# A helical minibinder against a STAS/SEC14 domain

The starting design is a 76-residue minibinder that lays its third and fourth helices across a largely helical face of a STAS/SEC14 domain-containing protein from Alphaproteobacteria. All structures and binding effects here are model predictions, and experiments might show otherwise.

Target: MIEILPAPDHVVAMRLAGVLSEADYGRAIAETEAKLQRHDRVGAYVDMTDFDDMTAEAAARYASFSREKMGQAGRFPRKAVITDKQWLRVLIDAIDPLVPEVEARAFTSSERDEAMAWASEVASA

Starting design: SQWVQDLTEKAEEGVKLGLTFDQMRKFLEDFARKHYPDHLDSVKNLFDKIQNAGLSDDEKAWVVKFMPKILRLRRN

Backbone model:
């Protein structure tokens, strides 16, 4: 299940819960697409505290959307991920240098306000 | 970017094969050594960060399972 969360207009915020299906991403894609039509750069805030897994079809749909509709990865300069699982935070941090065009940072559930503030700072300095 | 796409697909193969953390490390380092030697150090550093984090064997199994999925999510 994907729930769209309240956020500044230049931030797409969502909560991922349970096992994600292809249908779940349709709503997230529509919300993301609308914000990218209004803003050159959009921050991402992704709450994964209740996330269990995703189907191969869901993963493929998200990857296809990123390639076909959103242009270069620079449209999402910051992605904040919320999780209380240390192994997931470790994994996110380890992968981050492999994708330098998108800065990803992991936050705990006690750091949600900090995560939102960080993801919101997508304009150039 | 193509090398990260190929690495992701290779990691998916490792998950389907049921590889442990140490087996996945070797699997992906061997792949990078052969096909993307300029990125071999990046792959080694990825695994070093995870190894040095002090995770349990069960946590390392979760890392292996989700590595390709997190890589795909990062390729916005």
């Amino acid at each position: 299940m994907i729930e769209i969360l309240p956020a500044p207009d230049h931030v797409v915020a969502m909560r991922l819960a349970g096992v994600l299906s292809e249908a779940d991403y349709g709503r997230a894609i529509a919300e993301t697409e609308a914000k990218l039509q209004r803003h050159d750069r959009v921050g991402a805030y992704v709450d994964m505290t209740d996330f269990d897994d995703m189907t191969a079809e869901a993963a493929a749909r998200y990857a296809s959307f990123s390639r076909e509709k959103m242009g270069q990865a620079g449209r999402f300069p910051r992605k904040a991920v919320i999780t209380d699982k240390q192994w997931l935070r470790v994994l996110i941090d380890a992968i981050d240098p492999l994708v330098p065009e998108v800065e990803a940072r992991a936050f705990t559930s006690s750091e949600r306000d900090e995560a939102m503030a960080w993801a919101s700072e997508v304009a150039s300095a | 970017s193509q090398w990260v796409q190929d690495l992701t697909e290779k990691a998916e193969e490792g998950v389907k094969l049921g590889l442990t953390f140490d087996q996945m490390r070797k699997f992906l380092e061997d792949f990078a050594r052969k096909h993307y030697p300029d990125h071999l150090d990046s792959v080694k550093n990825l695994f070093d960060k995870i190894q040095n984090a002090g995770l349990s064997d069960d946590e390392k199994a979760w890392v292996v399972k989700f590595m390709p999925k997190i890589l795909r999510l990062r390729r916005n």

Binder helix 3 rests against target Val90, Ala94, Ile95 and Leu98. Helix 4 runs from target Trp87 past Leu91 toward Tyr62, forming salt bridges with Asp53 and Asp96. Each candidate is made from, and compared with, the incumbent, the best design so far.

## Along the target helix from Gln86 to Leu98

The first candidate combines Leu55Arg, in a loop touching target Gln86, Trp87 and Val90, with Lys65Tyr, at a helix 4 salt bridge to Asp53. The pair is predicted to be neutral and is set aside. Arg55 loses Trp87, while Tyr65 hydrogen-bonds to Asp53, perhaps standing in for the bridge.

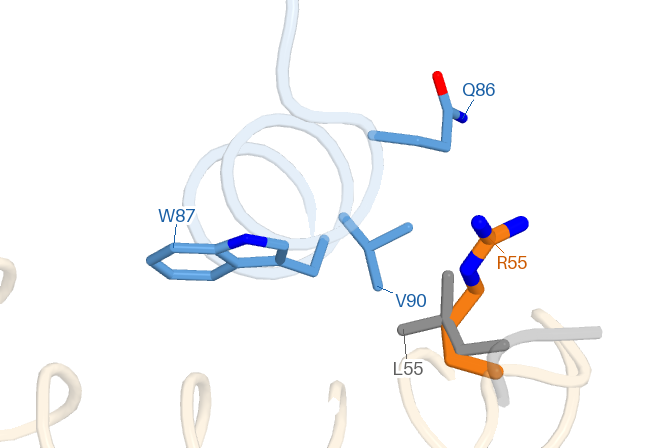
Leu55Arg, with the old side chain gray, the new one orange, and target Gln86, Trp87 and Val90 blue. Dashes in these pictures mark polar contacts in a single prediction; the text goes by what most predictions agree on, which may be fewer bonds.

Lys49Phe and Glu59Leu replace charged residues lying against target Ala94 and Trp87, respectively. Predicted affinity falls sharply. No reliable bound arrangement emerges, so contacts cannot explain the loss.

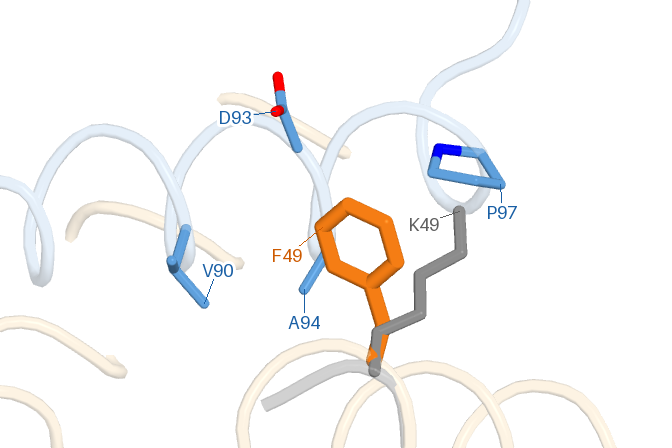
Lys49Phe, overlaid on the incumbent's pose, near target Val90, Asp93, Ala94 and Pro97.

Ile50Leu reshapes a helix 3 residue touching target Val90 and Ala94. Predicted binding is unchanged. Leucine also reaches target Leu91, but the two similarly sized side chains seem interchangeable.

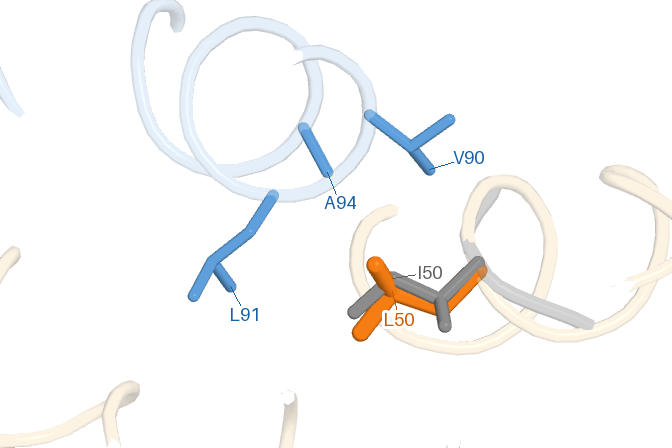
Ile50Leu beside target Val90, Leu91 and Ala94.

Leu46Asp alters a helix 3 contact with target Ala94, Ile95 and Leu98. Its partner, Arg74Asp, replaces a helix 4 arginine that pairs with target Asp96, touches Val99 and Ala104, and hydrogen-bonds to the Val102 backbone. This candidate is a far poorer predicted binder, with no dependable pose. Carboxylates probably suit this greasy surface near Asp96 badly, though neither edit can be singled out.

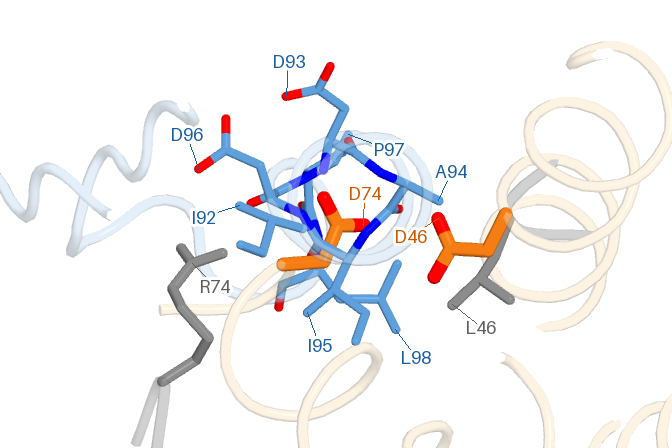
Arg74Asp and Leu46Asp, overlaid on the incumbent's pose, along target Ile92 through Leu98.

Val63Ile enlarges a helix 4 residue resting on target Trp87. The edit is predicted to be harmless. The added carbon extends it to target Leu91 without evident benefit, and the starting design remains the incumbent.

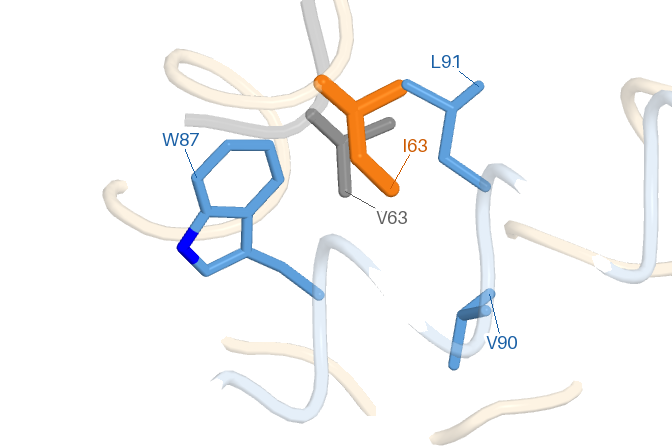
Val63Ile with target Trp87, Val90 and Leu91.

## The C-terminal end of helix 4

Trp62Gln changes another neighbor of target Trp87, while Arg74Phe removes the arginine paired with Asp96. Together they are predicted to be beneficial, and both carry forward. Gln62 still touches Trp87. Phe74 gives up the polar bonds and lies against target Ile92, Ile95, Asp96 and Ala104. Elsewhere, binder Gln5, Arg72 and Arg75 pick up target Met70, Tyr62 and Ser66, respectively. A nonpolar residue plausibly suits the mostly hydrophobic site around position 74, but either edit could supply the gain.

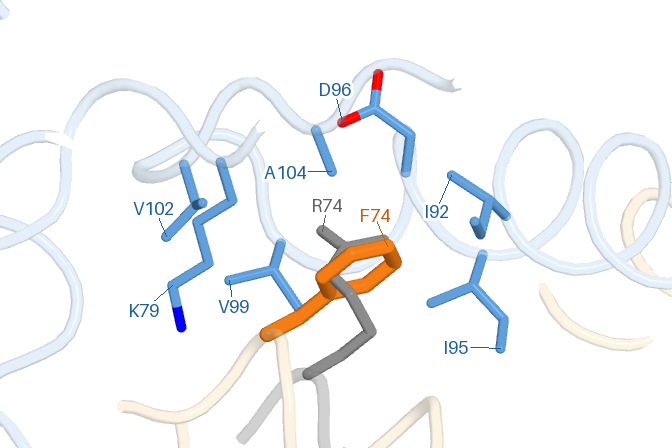
Arg74Phe among target Ile92, Ile95, Asp96, Val99 and Ala104.

Lys69Phe replaces a lysine that forms a salt bridge with target Asp53 and leans on Met54. Predicted affinity rises, making this candidate the incumbent. The ring settles among target Met48, Met54 and Tyr62. Methionines and aromatic rings pack well together, and covering them probably outweighs a salt bridge that must compete with water.

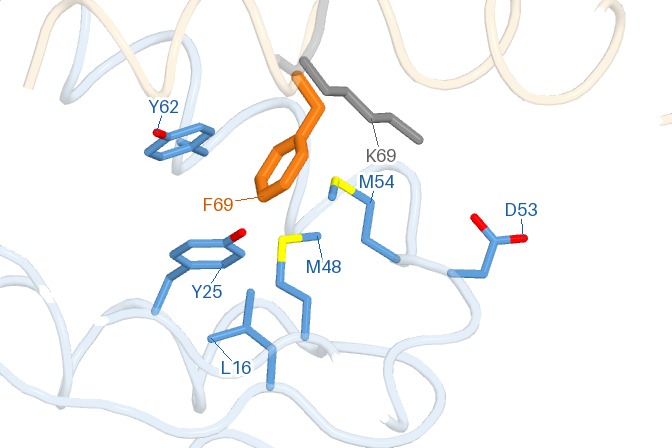
Lys69Phe with target Met48, Asp53, Met54 and Tyr62.

Leu71Pro changes a contact with target Ile95, and Arg75Pro a residue that only grazes target Ser66, Lys69, Ala73 and Lys79. Predicted affinity holds level, and neither is kept. Pro71 retains Ile95, while Pro75 meets target Thr32 and Phe76 and makes a backbone hydrogen bond to Lys79. Proline usually disrupts helices, but may cost less this near the chain's end.

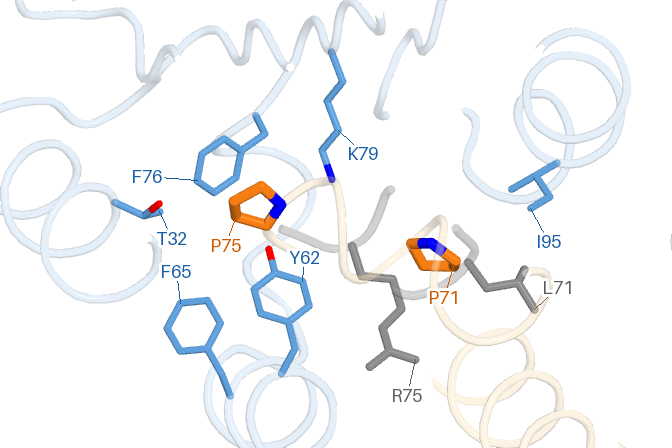
Arg75Pro and Leu71Pro, with the old binder overlaid on the new pose, near target Thr32, Phe76, Lys79 and Ile95.

## The hydrophobic center and its rim

Lys49Phe now appears alone, at the contact with target Ala94. It is predicted to be neutral and is not adopted. The ring spreads over target Val90, Asp93 and Ala94. This points to Glu59Leu, or the combination, as the cause of the earlier loss, although the incumbent has since changed.

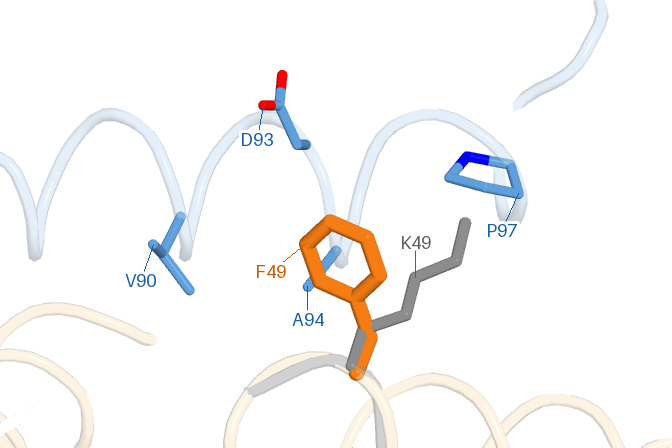
Lys49Phe beside target Val90, Asp93, Ala94 and Pro97.

Ile70Trp enlarges a helix 4 residue nestled among target Leu88, Leu91, Ile92 and Ile95. The candidate is predicted to bind worse. Tryptophan reaches target Met48 but loses Ile92 and Ile95, and binder Met67 parts from Leu91. The indole is probably too bulky to seat as isoleucine does.

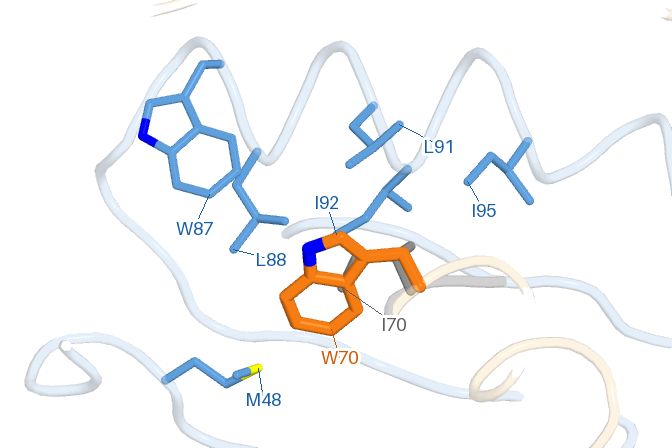
Ile70Trp among target Met48, Leu88, Leu91, Ile92 and Ile95.

Trp3Tyr shrinks the helix 1 ring resting on target Leu98. Predicted binding stays about the same. Tyrosine only brushes Leu98, suggesting that this contact contributes little.

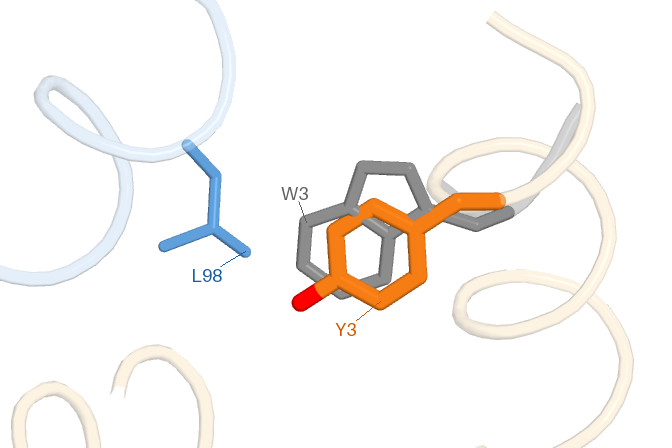
Trp3Tyr next to target Leu98.

Ile50Phe puts a ring at the contact with target Val90 and Ala94, and Lys65Arg changes the partner of Asp53. The pair is predicted to be harmful. Arg65 keeps the salt bridge, while Phe50 gains target Leu91 as binder Val63 loses it. Crowding by the ring is plausible, but neither edit is tested alone.

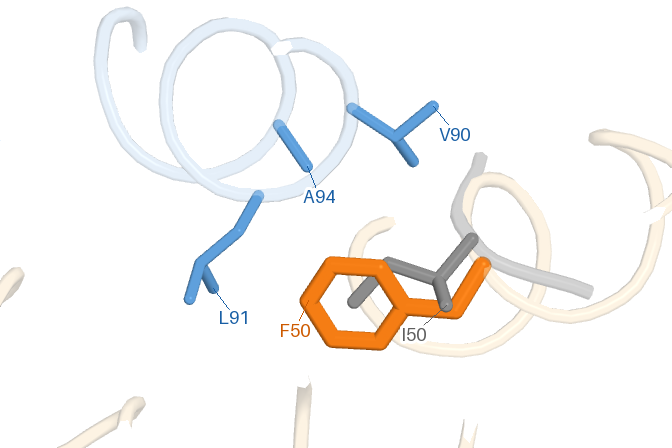
Ile50Phe with target Val90, Leu91 and Ala94.

Val63Phe replaces a valine that now touches both Trp87 and Leu91 of the target. Predicted affinity falls. The ring keeps only Leu91, and binder Ile50 and Leu55 lose Ala94 and Val90, respectively. Since isoleucine is tolerated here, the space seems to allow an extra carbon but not a ring.

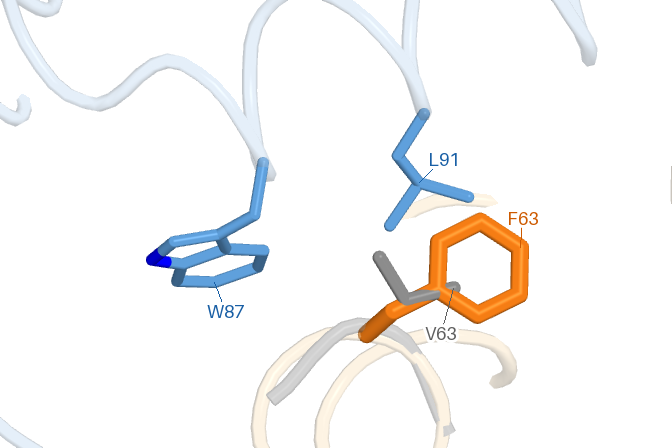
Val63Phe beside target Trp87 and Leu91.

## Around target Tyr62 and Met70

Phe69Tyr adds a hydroxyl to the ring lying among target Met48, Met54 and Tyr62. The edit is predicted to be harmless. Tyrosine trades Met48 for packing and a hydrogen bond with target Tyr25, so the aromatic ring itself is probably what matters. Phe69 stays.

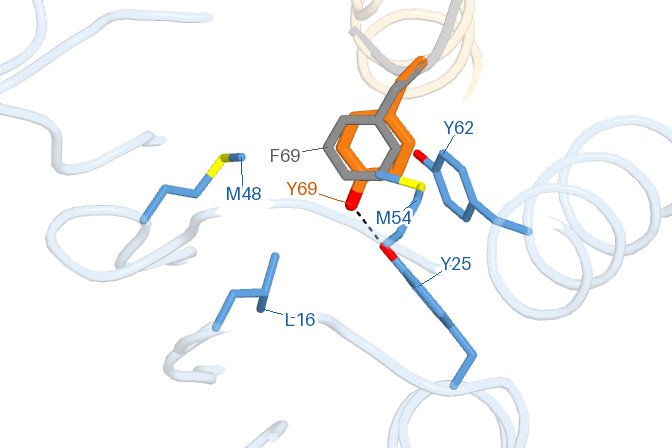
Phe69Tyr with target Tyr25, Met48, Met54 and Tyr62.

Gln5Glu places a charge on a helix 1 residue touching target Met70. There is no real change in predicted affinity. Glutamate, similar in shape, keeps that contact.

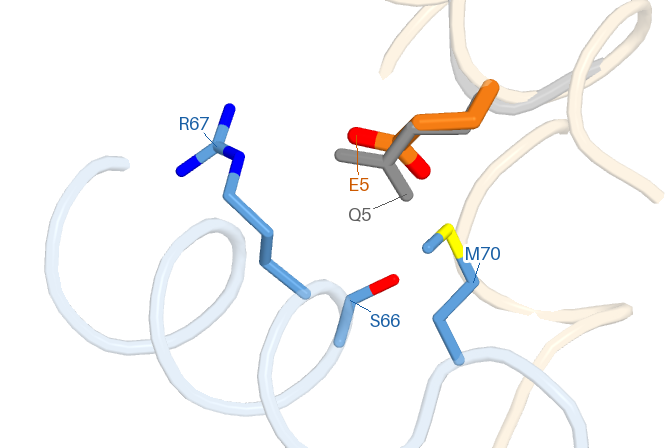
Gln5Glu near target Ser66, Arg67 and Met70.

Gln5Tyr changes the same Met70 contact, while Glu9Gln neutralizes the salt-bridge partner of target Arg67. This candidate is predicted to bind about as well as the incumbent. Tyr5 stays on Met70 and Gln9 has no lasting contact, suggesting a permissive edge. None of these helix 1 edits is kept.

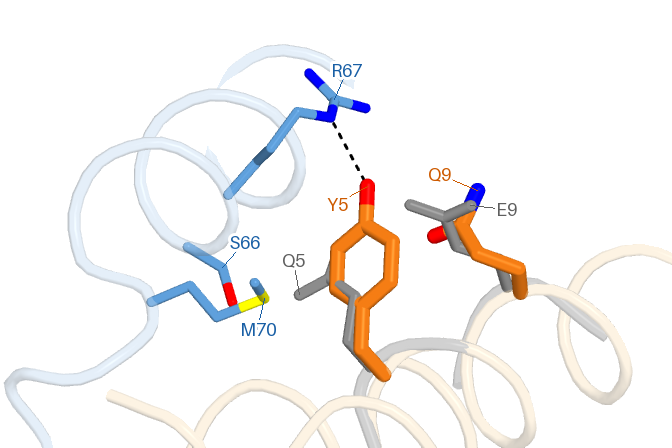
Gln5Tyr and Glu9Gln near target Ser66, Arg67 and Met70.

## The target-facing sides of helices 3 and 4

Phe74Val shrinks a residue touching target Ile92, Ile95, Asp96, Val99 and Ala104. The edit is predicted to be helpful and joins the incumbent. Valine keeps only Ile95, Val99 and Ala104, so added contacts do not explain the gain. A compact nonpolar group may simply fit with less strain.

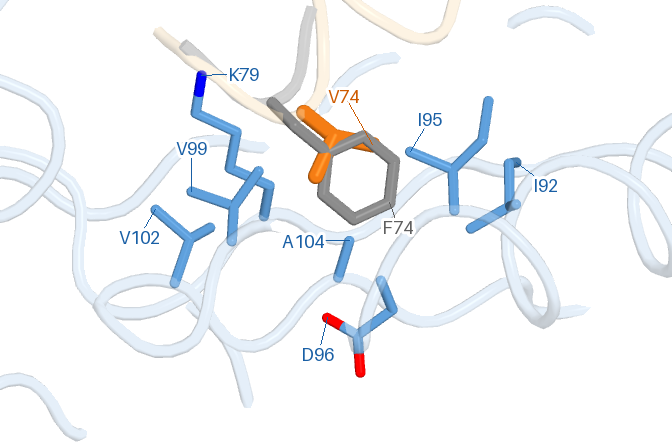
Phe74Val among target Ile92, Ile95, Asp96, Val99 and Ala104.

Phe69Asp removes the ring lying on target Met48, Met54 and Tyr62, and Arg72Leu shortens a side chain running along Tyr62, Ala63 and Ser66. The result is a poorer predicted binder. Asp69 retains only Met54, and Leu72 loses Ser66. Swapping aromatic packing for a negative charge near target Asp53 is a likely cost, though Arg72Leu may contribute.

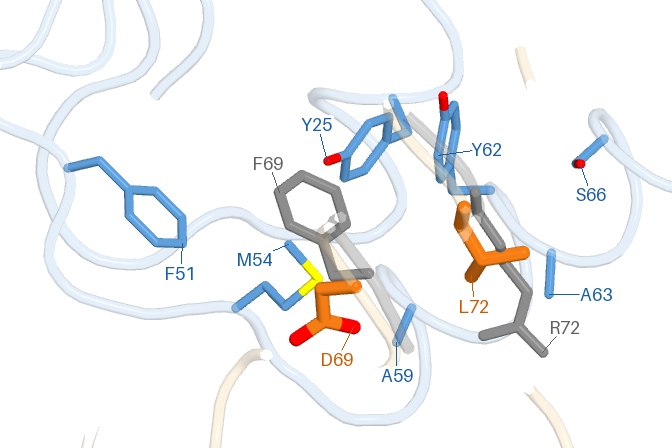
Arg72Leu and Phe69Asp with target Met54, Tyr62, Ala63 and Ser66.

Ile50Leu returns on this incumbent, where isoleucine still touches target Val90 and Ala94. Again it is predicted to be neutral, and it is not kept. Leucine gains target Leu91 as binder Met67 loses it, possibly an even exchange.

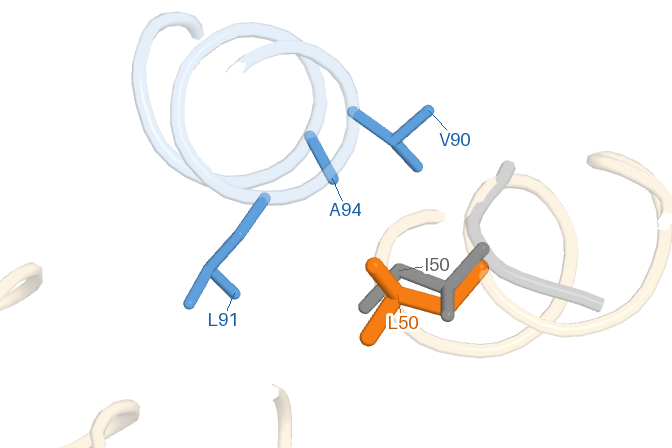
Ile50Leu against target Val90, Leu91 and Ala94.

## The whole interface

The best design carries Trp62Gln, Lys69Phe and Arg74Val, and is predicted to bind far better than the start, with a confidently modelled interface.

Final design: SQWVQDLTEKAEEGVKLGLTFDQMRKFLEDFARKHYPDHLDSVKNLFDKIQNAGLSDDEKAQVVKFMPFILRLVRN

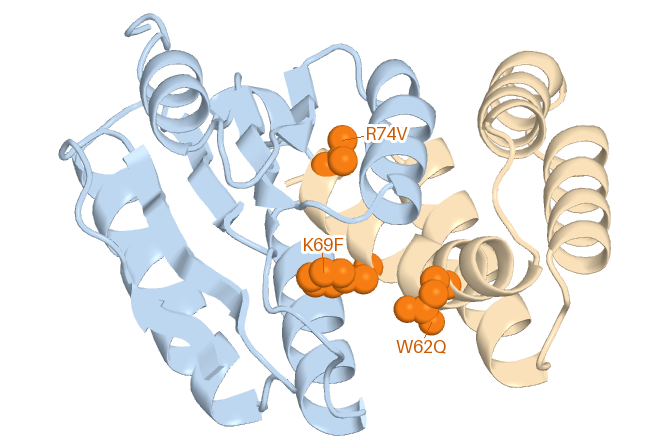
The final complex, with the target pale blue, the binder pale orange, and side chains that differ from the start as orange spheres.

The predictions favor a binder that covers the target's hydrophobic surface with side chains of matching size. Binder Leu46, Ile50, Val63, Phe66, Met67 and Ile70 line the target helix from Trp87 to Leu98. Position 50 accepts isoleucine or leucine, position 63 accepts valine or isoleucine, and position 70 prefers isoleucine to tryptophan. Position 69 favors phenylalanine or tyrosine against target Met54 and Tyr62, and position 74 a small nonpolar residue against Ile95, Val99 and Ala104. The edits tried on helix 1 matter little.

The predictions argue against large rings at binder positions 63 and 70. With less certainty, because the evidence comes from paired edits, they also disfavor a ring at 50, aspartate at 46, 69 or 74, and leucine in place of Glu59.